# Reshaping a minibinder against DNA polymerase subunit beta

The target is DNA polymerase subunit beta from Cyanophyceae, or possibly one domain of it. Its binding site includes a helical stretch from F73 to E80, the loop just before it, and a strand running from D91 to T94.

Target sequence: MAIALQLEPKLLSRLSTQTATERSSLEAALVNFCQRWQIEEFYLFGSVLRDDFRSDSDIDVMVKFLPHARWGFEIVDIQEELEQLFGRKVDLLTKASIEGSHNWIRRKEILGTARLLYVSG

Starting binder, 78 residues: DDLAELREAMRALKEMKKILDPAFAEVDAAAGADDDSEERLALKKRVFAVIEAEFADRMAWVRDKLGLNDFESYLYNR

A model of the two together, with the target as the first chain:
């Protein structure tokens, strides 16, 4: 059904701050989260993937929802739950909003460097 | 179209939700266990309409920035 991709040790340490424990626990929580919110694809992008990531940096996340997902105000709940999971602020974007962006430089950079962490089966 | 604009759109969405959620909770508490779902939905639609009237331009902007097409779904998901 759903497939969580294994986290690299560097990413695991950045995603598992005060509350994260073992790699398998975080990966299981991510799978559960994505299934409950009808997420088809879950990506990281931005500084979390680079050497300039700081202890106070936000985590940039991009998601693609399954076609039947119908979220509006619920996006606030999704972002807040993800912040609880990672123990730090999260900037949540949809893949659709990035693909529709008129800023082609930003669009190319994000889509070209994003790291897939979960895909539904 | 920066990440700053996306953060602002999320903040605006959160502020509108801070008004909406307590009002929905009052509707749900008043409905009781009988699941008079038609009356409950009608009341929630009235609350939602107040938000739409007060923040119409802001909602349109947030919808565009976050790529959201269905604010009304919240009436049926909460």
């Amino acid at each position: 059904m759903a497939i969580a991709l294994q986290l690299e040790p560097k990413l695991l340490s950045r995603l598992s701050t005060q509350t994260a424990t073992e790699r398998s626990s975080l990966e299981a929580a991510l799978v559960n989260f994505c299934q409950r919110w009808q997420i088809e694809e879950f990506y990281l992008f931005g500084s979390v993937l680079r050497d300039d990531f700081r202890s106070d940096s936000d985590i940039d996340v991009m998601v693609k929802f399954l076609p039947h997902a119908r979220w509006g105000f619920e996006i606030v709940d999704i972002q807040e739950e993800l912040e609880q999971l990672f123990g730090r602020k999260v900037d949540l974007l949809t893949k659709a909003s990035i693909e529709g962006s008129h800023n082609w430089i930003r669009r190319k950079e994000i889509l070209g460097t994003a790291r897939l962490l979960y895909v539904s089966g | 179209d920066d990440l700053a604009e996306l953060r602002e759109a999320m903040r605006a969405l959160k502020e509108m939700k801070k008004i909406l959620d307590p009002a929905f909770a009052e509707v749900d508490a008043a409905a009781g266990a009988d699941d008079d779902s038609e009356e409950r939905l009608a009341l929630k639609k009235r609350v939602f309409a107040v938000i739409e009237a007060e923040f119409a331009d802001r909602m349109a902007w947030v919808r565009d920035k976050l790529g959201l097409n269905d604010f009304e779904s919240y009436l049926y998901n909460r």

All structures and binding changes described here come from a computational model, and none has been observed in the laboratory. Each design is made from, and compared with, the best one so far, called the working design. Changes always refer to binder residues.

## The face opposite the target helix

The first design, K18→R, is predicted to impair binding. Neither side chain holds a lasting contact with the target from this position in helix 1. Elsewhere, binder F48 and S73 lose contacts while binder Y74 and L75 gain them, but nothing local explains the result. The starting binder remains the working design.

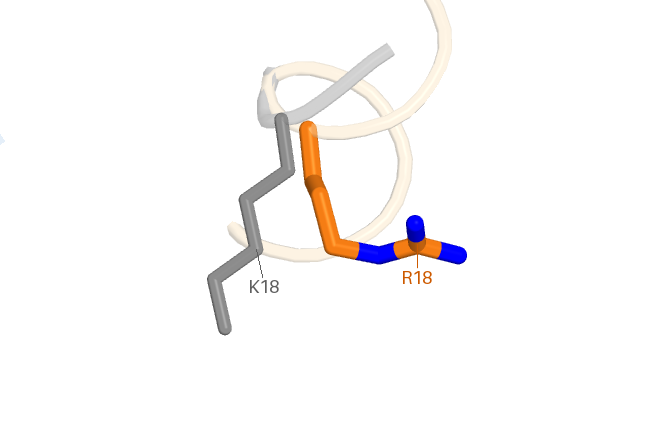
The K18→R change, with the old side chain gray and the new one orange; target residues, blue in these close-ups, are too distant to appear. Each close-up shows one of several predicted models, with close polar atoms joined by dashes; the text counts only contacts that most of the models share.

Combining K17→H, K65→R, F71→I and N77→Q is predicted to be very harmful. The model cannot place this binder with confidence, so its contacts are unknown. In the working design, K17 lies against target F73 and V76 and pairs with target D77, while F71 covers target G72 and F73. Shorter replacements may fit poorly there, though no single change can be blamed.

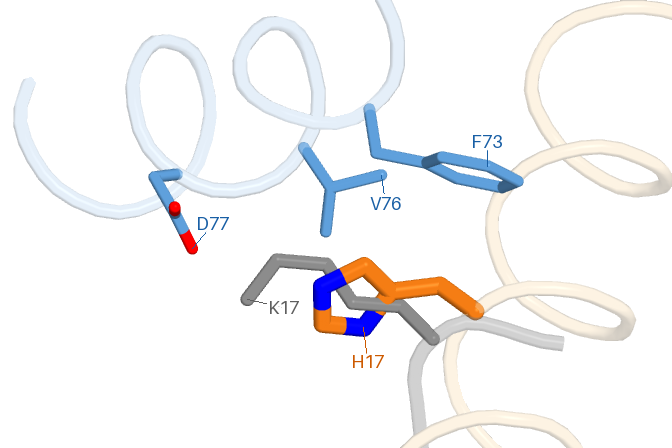
K17→H beside target F73, V76 and D77.

M10→Q, L13→Y, K14→T and L20→A, all in helix 1, are together predicted to impair binding severely. Again no reliable pose emerges. The original residues cover target F73, I75, V76 and Q79, and K14 forms a salt bridge with target E80. Adding polarity, crowding position 13 and shortening other side chains could each disturb this largely nonpolar face.

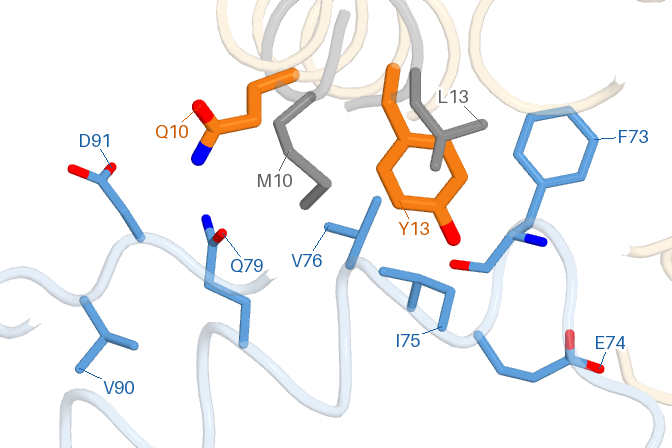
L13→Y and M10→Q, laid onto the earlier pose, near target F73, I75, V76 and Q79.

## The binder's loop and the start of helix 1

L68→I is predicted to improve binding. Both side chains rest on target G72 and I75, from the loop after helix 2. Isoleucine branches closer to the backbone and may suit that space better, although its unchanged partners leave the reason open. Elsewhere, binder D2 gains contact with target S101, and binder F71 loses contact with target G72. The working design now carries I68.

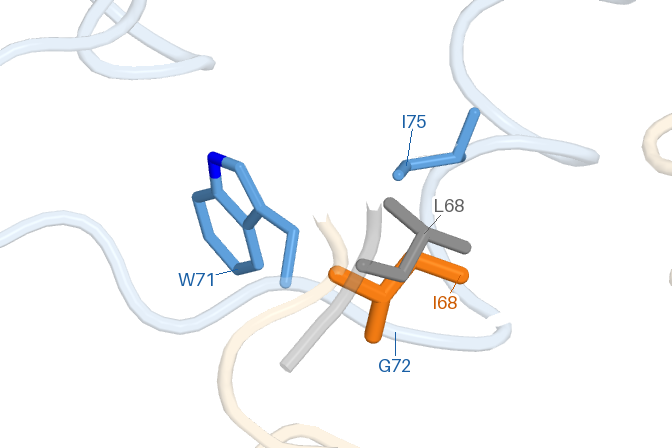
L68→I next to target W71, G72 and I75.

The next design brings together D2→I, K44→R, K65→V and D70→S, and the set is predicted to be helpful. D2 made hydrogen bonds to target S101 and the backbone of H102 and N103; I2 instead nestles against target I98, S101 and R106. Position 44 has no persistent partner, position 65 still only grazes target S97, and S70 gives up the aspartate's contact with target R70. New nonpolar packing at position 2 is a plausible contributor, but its share is not isolated. All four changes are kept.

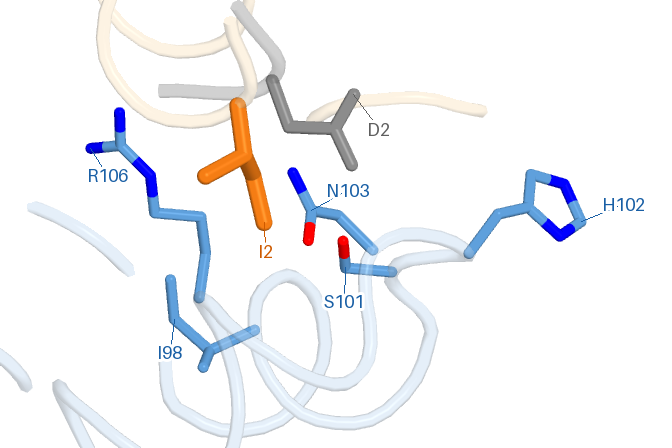
D2→I among target I98, S101, H102, N103 and R106.

## Helix 1 and the surrounding contacts

With L6→M, R7→Y, L13→I and L66→F, binding is predicted to be greatly impaired. M6, I13 and F66 all reach additional target residues, so more contact need not mean a better fit. Y7 still leans on target D91 but cannot form the arginine's salt bridges with D60 and D91. That loss or awkward packing of the other side chains might contribute, and the design is set aside.

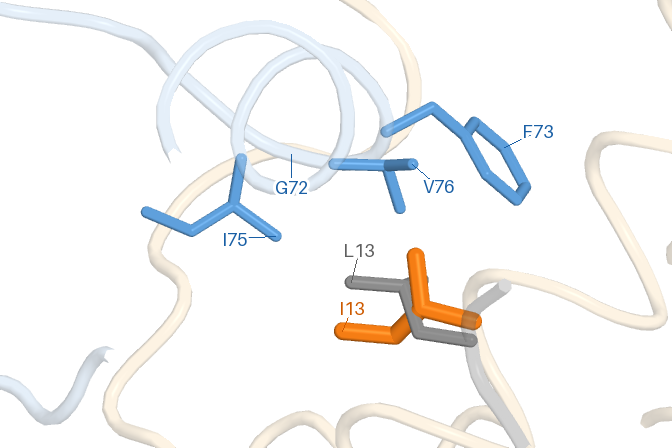
L13→I against target G72, F73, I75 and V76.

A design with R7→M, K17→R, L20→F and Y74→D is predicted to be strongly harmful. M7 loses the salt bridges, whereas R17 keeps the one with target D77 and F20 stays on target F73. In helix 3, D74 replaces a ring that lay across target F73 and E74 with a negative charge close to E74. Binder F48 and M59 also leave target F73. Charge repulsion and poorer cover of that ring are reasonable suspects.

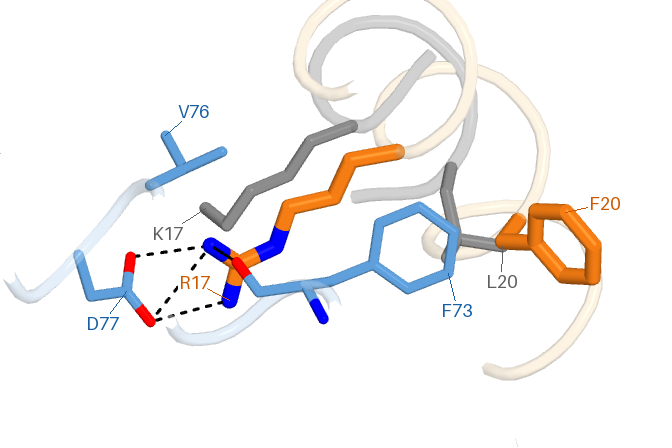
K17→R and L20→F near target F73, V76 and D77.

L3→M, L13→F, F48→H and F71→W are jointly predicted to impair binding sharply. The model finds no dependable arrangement for the complex. L3 previously touched target F45 and I110, and the other three residues all met target F73. Larger rings and a more polar histidine may be hard to accommodate around that one phenylalanine.

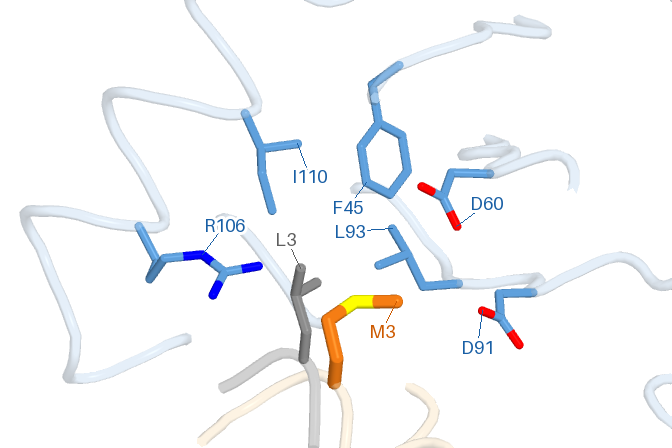
L3→M near target F45, D60, D91, L93, R106 and I110.

On its own, K17→L is predicted to be very harmful. Leucine keeps the lysine's contacts with target F73 and V76 but loses the salt bridge with D77. Farther along the helix, binder I2 and L3 lose contact with target S101 and I110. The missing charge need not be the cause, since a shorter, branched side chain could also alter how the helix sits. K17 stays.

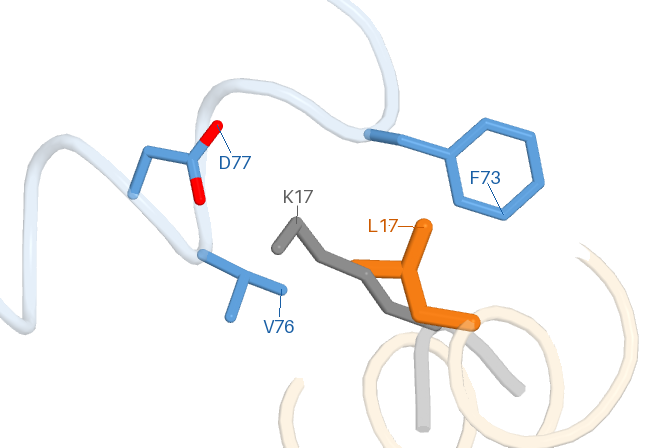
K17→L beside target F73, V76 and D77.

## The binder's tail and the target strand

Near the binder's C terminus, N77→H is predicted to be harmless, with no clear gain. The asparagine has no stable partner in the working design, while histidine lies against target E74. This peripheral contact seems to add little, and N77 is retained.

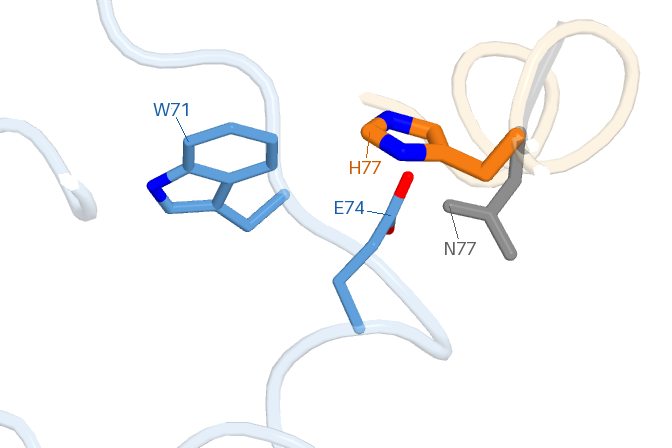
N77→H near target W71 and E74.

L6→N is predicted to improve binding. Leucine simply rested on target L93. Asparagine keeps that contact and adds a hydrogen bond to the backbone of target L92, suggesting that its amide satisfies a polar group on the strand that leucine cannot. Nearby, binder L3 trades target I110 for D60 and L93, and binder R7 switches a salt bridge from target D60 to D58. N6 joins the working design.

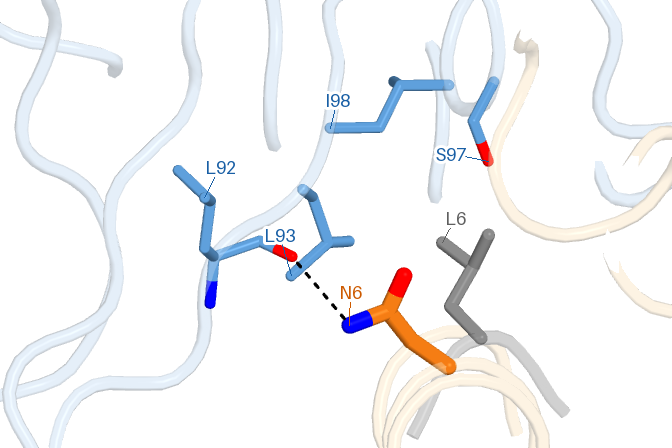
L6→N alongside target L92, L93, S97 and I98.

## Charged and nonpolar positions along helix 1

K17→M is predicted to leave binding about the same. Like leucine, methionine touches target F73 and V76 without pairing with D77, which here finds a partner in binder R78. The contrast suggests that a long, unbranched side chain matters more than charge at position 17, although leucine was tried in an earlier working design. Lysine is kept.

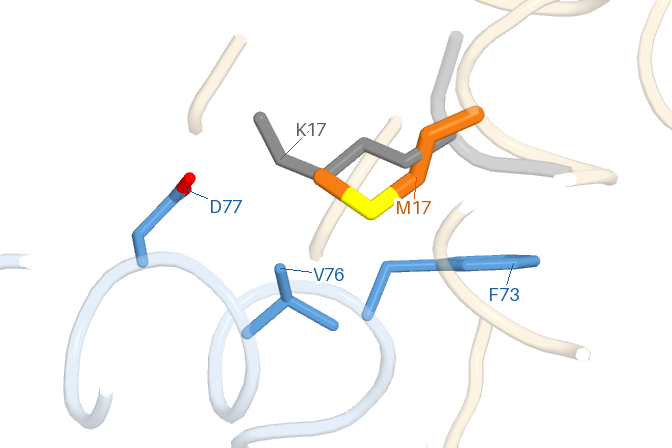
K17→M beside target F73, V76 and D77.

Reversing a charge with R7→E is predicted to be harmless. The arginine's salt bridges with target D58 and D91 disappear, and glutamate pairs with target K89 instead. This patch offers partners of either sign, which may explain its tolerance. The working design is unchanged.

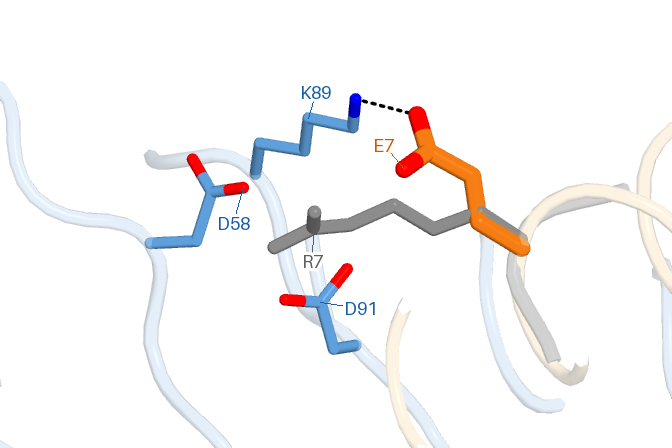
R7→E near target D58, K89 and D91.

The combination of L3→E, R7→K, L13→D and Y74→W is predicted to impair binding badly. No trustworthy pose is available to inspect. L3 had been packed against target F45, D60 and L93, and L13 against target F73 and V76. Carboxylates are costly to bury in such places, making them likelier culprits than the lysine, though the bulkier W74 may also count.

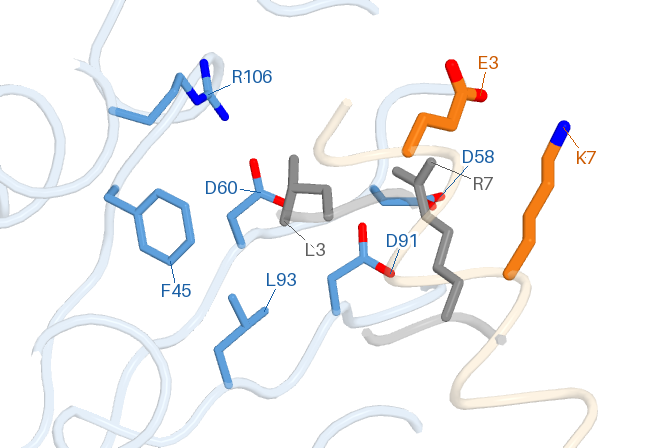
L3→E and R7→K, laid onto the earlier pose, near target F45, D58, D60, D91 and L93.

Taken alone, R7→K is predicted to make little difference. Lysine preserves the salt bridges with target D58 and D91, so the preceding design's loss probably involves its other changes. R7 remains in place.

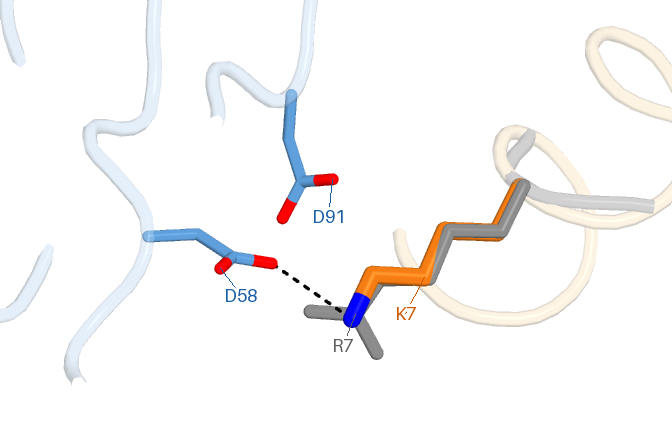
R7→K with target D58 and D91.

L20→Q is predicted to be neutral for binding. Glutamine still touches target F73, although binder M59 loses its contact with that ring. Position 20 may lie far enough toward the rim for the side chain's carbons to pack while its amide stays exposed. Leucine is retained.

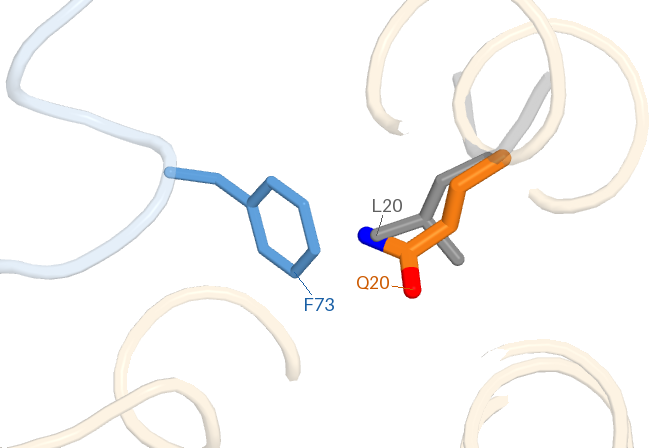
L20→Q next to target F73.

Together, L3→P, M10→T, L13→M and L66→K are predicted to be harmful. P3 only brushes the target where leucine was firmly seated, and T10 loses the methionine's reach to target I75 and V76. M13 keeps the same partners, and K66 preserves the backbone hydrogen bond to target T94. Thinner packing at positions 3 and 10 is a likely explanation, and the design is not kept.

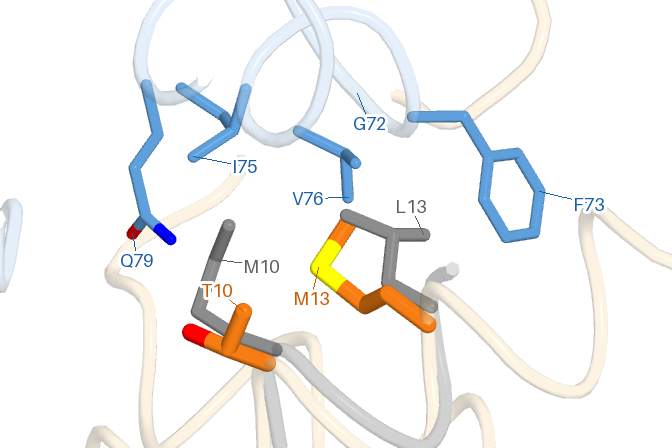
L13→M and M10→T near target F73, I75, V76 and Q79.

## The strand edge and helices 2 and 3

A design with N6→L, F48→M, V65→Q and F71→H is predicted to impair binding greatly. Restoring leucine removes the hydrogen bond to the backbone of target L92, and binder L3 slips off target D60 and L93. Q65 loses a backbone hydrogen bond to target S97. M48 still meets target F73, but H71 scarcely reaches target G72 and F73. The earlier comparison at position 6 suggests that this reversal accounts for some of the loss.

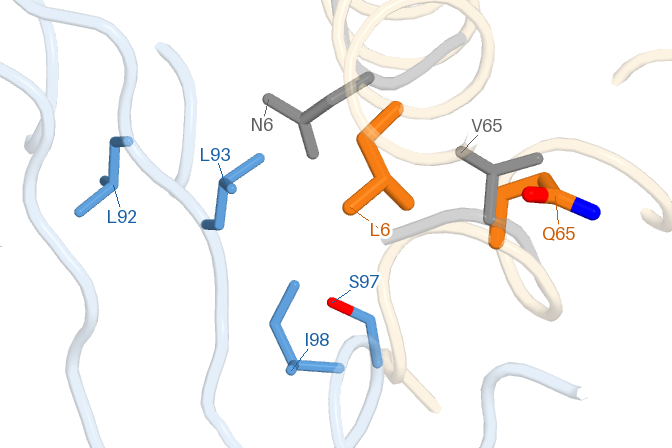
N6→L and V65→Q near target L92, L93, S97 and I98.

## The assembled interface

The best design overall carries D2→I, L6→N, K44→R, K65→V, L68→I and D70→S. It is predicted to bind far better than the starting binder, and its interface is modelled with confidence.

Final sequence: DILAENREAMRALKEMKKILDPAFAEVDAAAGADDDSEERLALRKRVFAVIEAEFADRMAWVRDVLGINSFESYLYNR

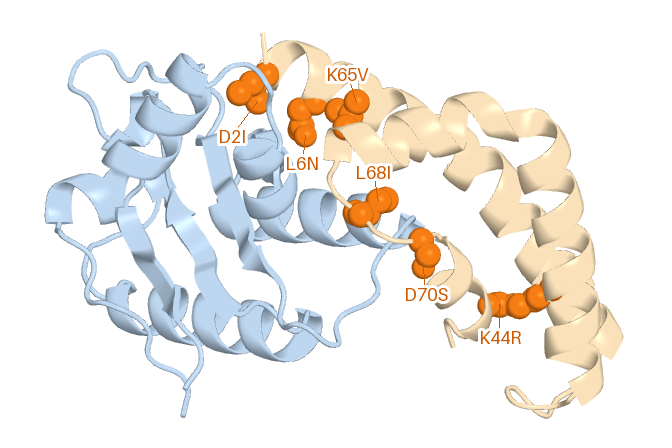
The final complex, with the target pale blue, the binder pale orange and side chains that differ from the start as orange spheres.

## What the target wants from a binder

The predictions favor close, largely nonpolar cover of target F73, I75 and V76. Binder M10, L13, M16, F48, M59, I68, F71 and Y74 supply it, with isoleucine preferred to leucine at position 68. Position 17 is best served by a long, unbranched side chain such as lysine or methionine, while position 20 accepts glutamine.

Along the target strand, the predictions favor mixed chemistry: leucine at binder position 3 to pack against target F45 and L93, and asparagine at position 6 to bond with the backbone of target L92. Binder positions 65 and 66 add backbone hydrogen bonds to target S97 and T94. Position 7 accepts either charge, pairing with target D58 and D91 or with K89.

Among single changes, the predictions argue against leucine at binder position 17 and, for unclear reasons, arginine at 18. On the weaker evidence of combined changes, they also disfavor acidic residues at positions 3, 13 and 74, short side chains at 3 and 10, and larger or more polar rings crowding target F73.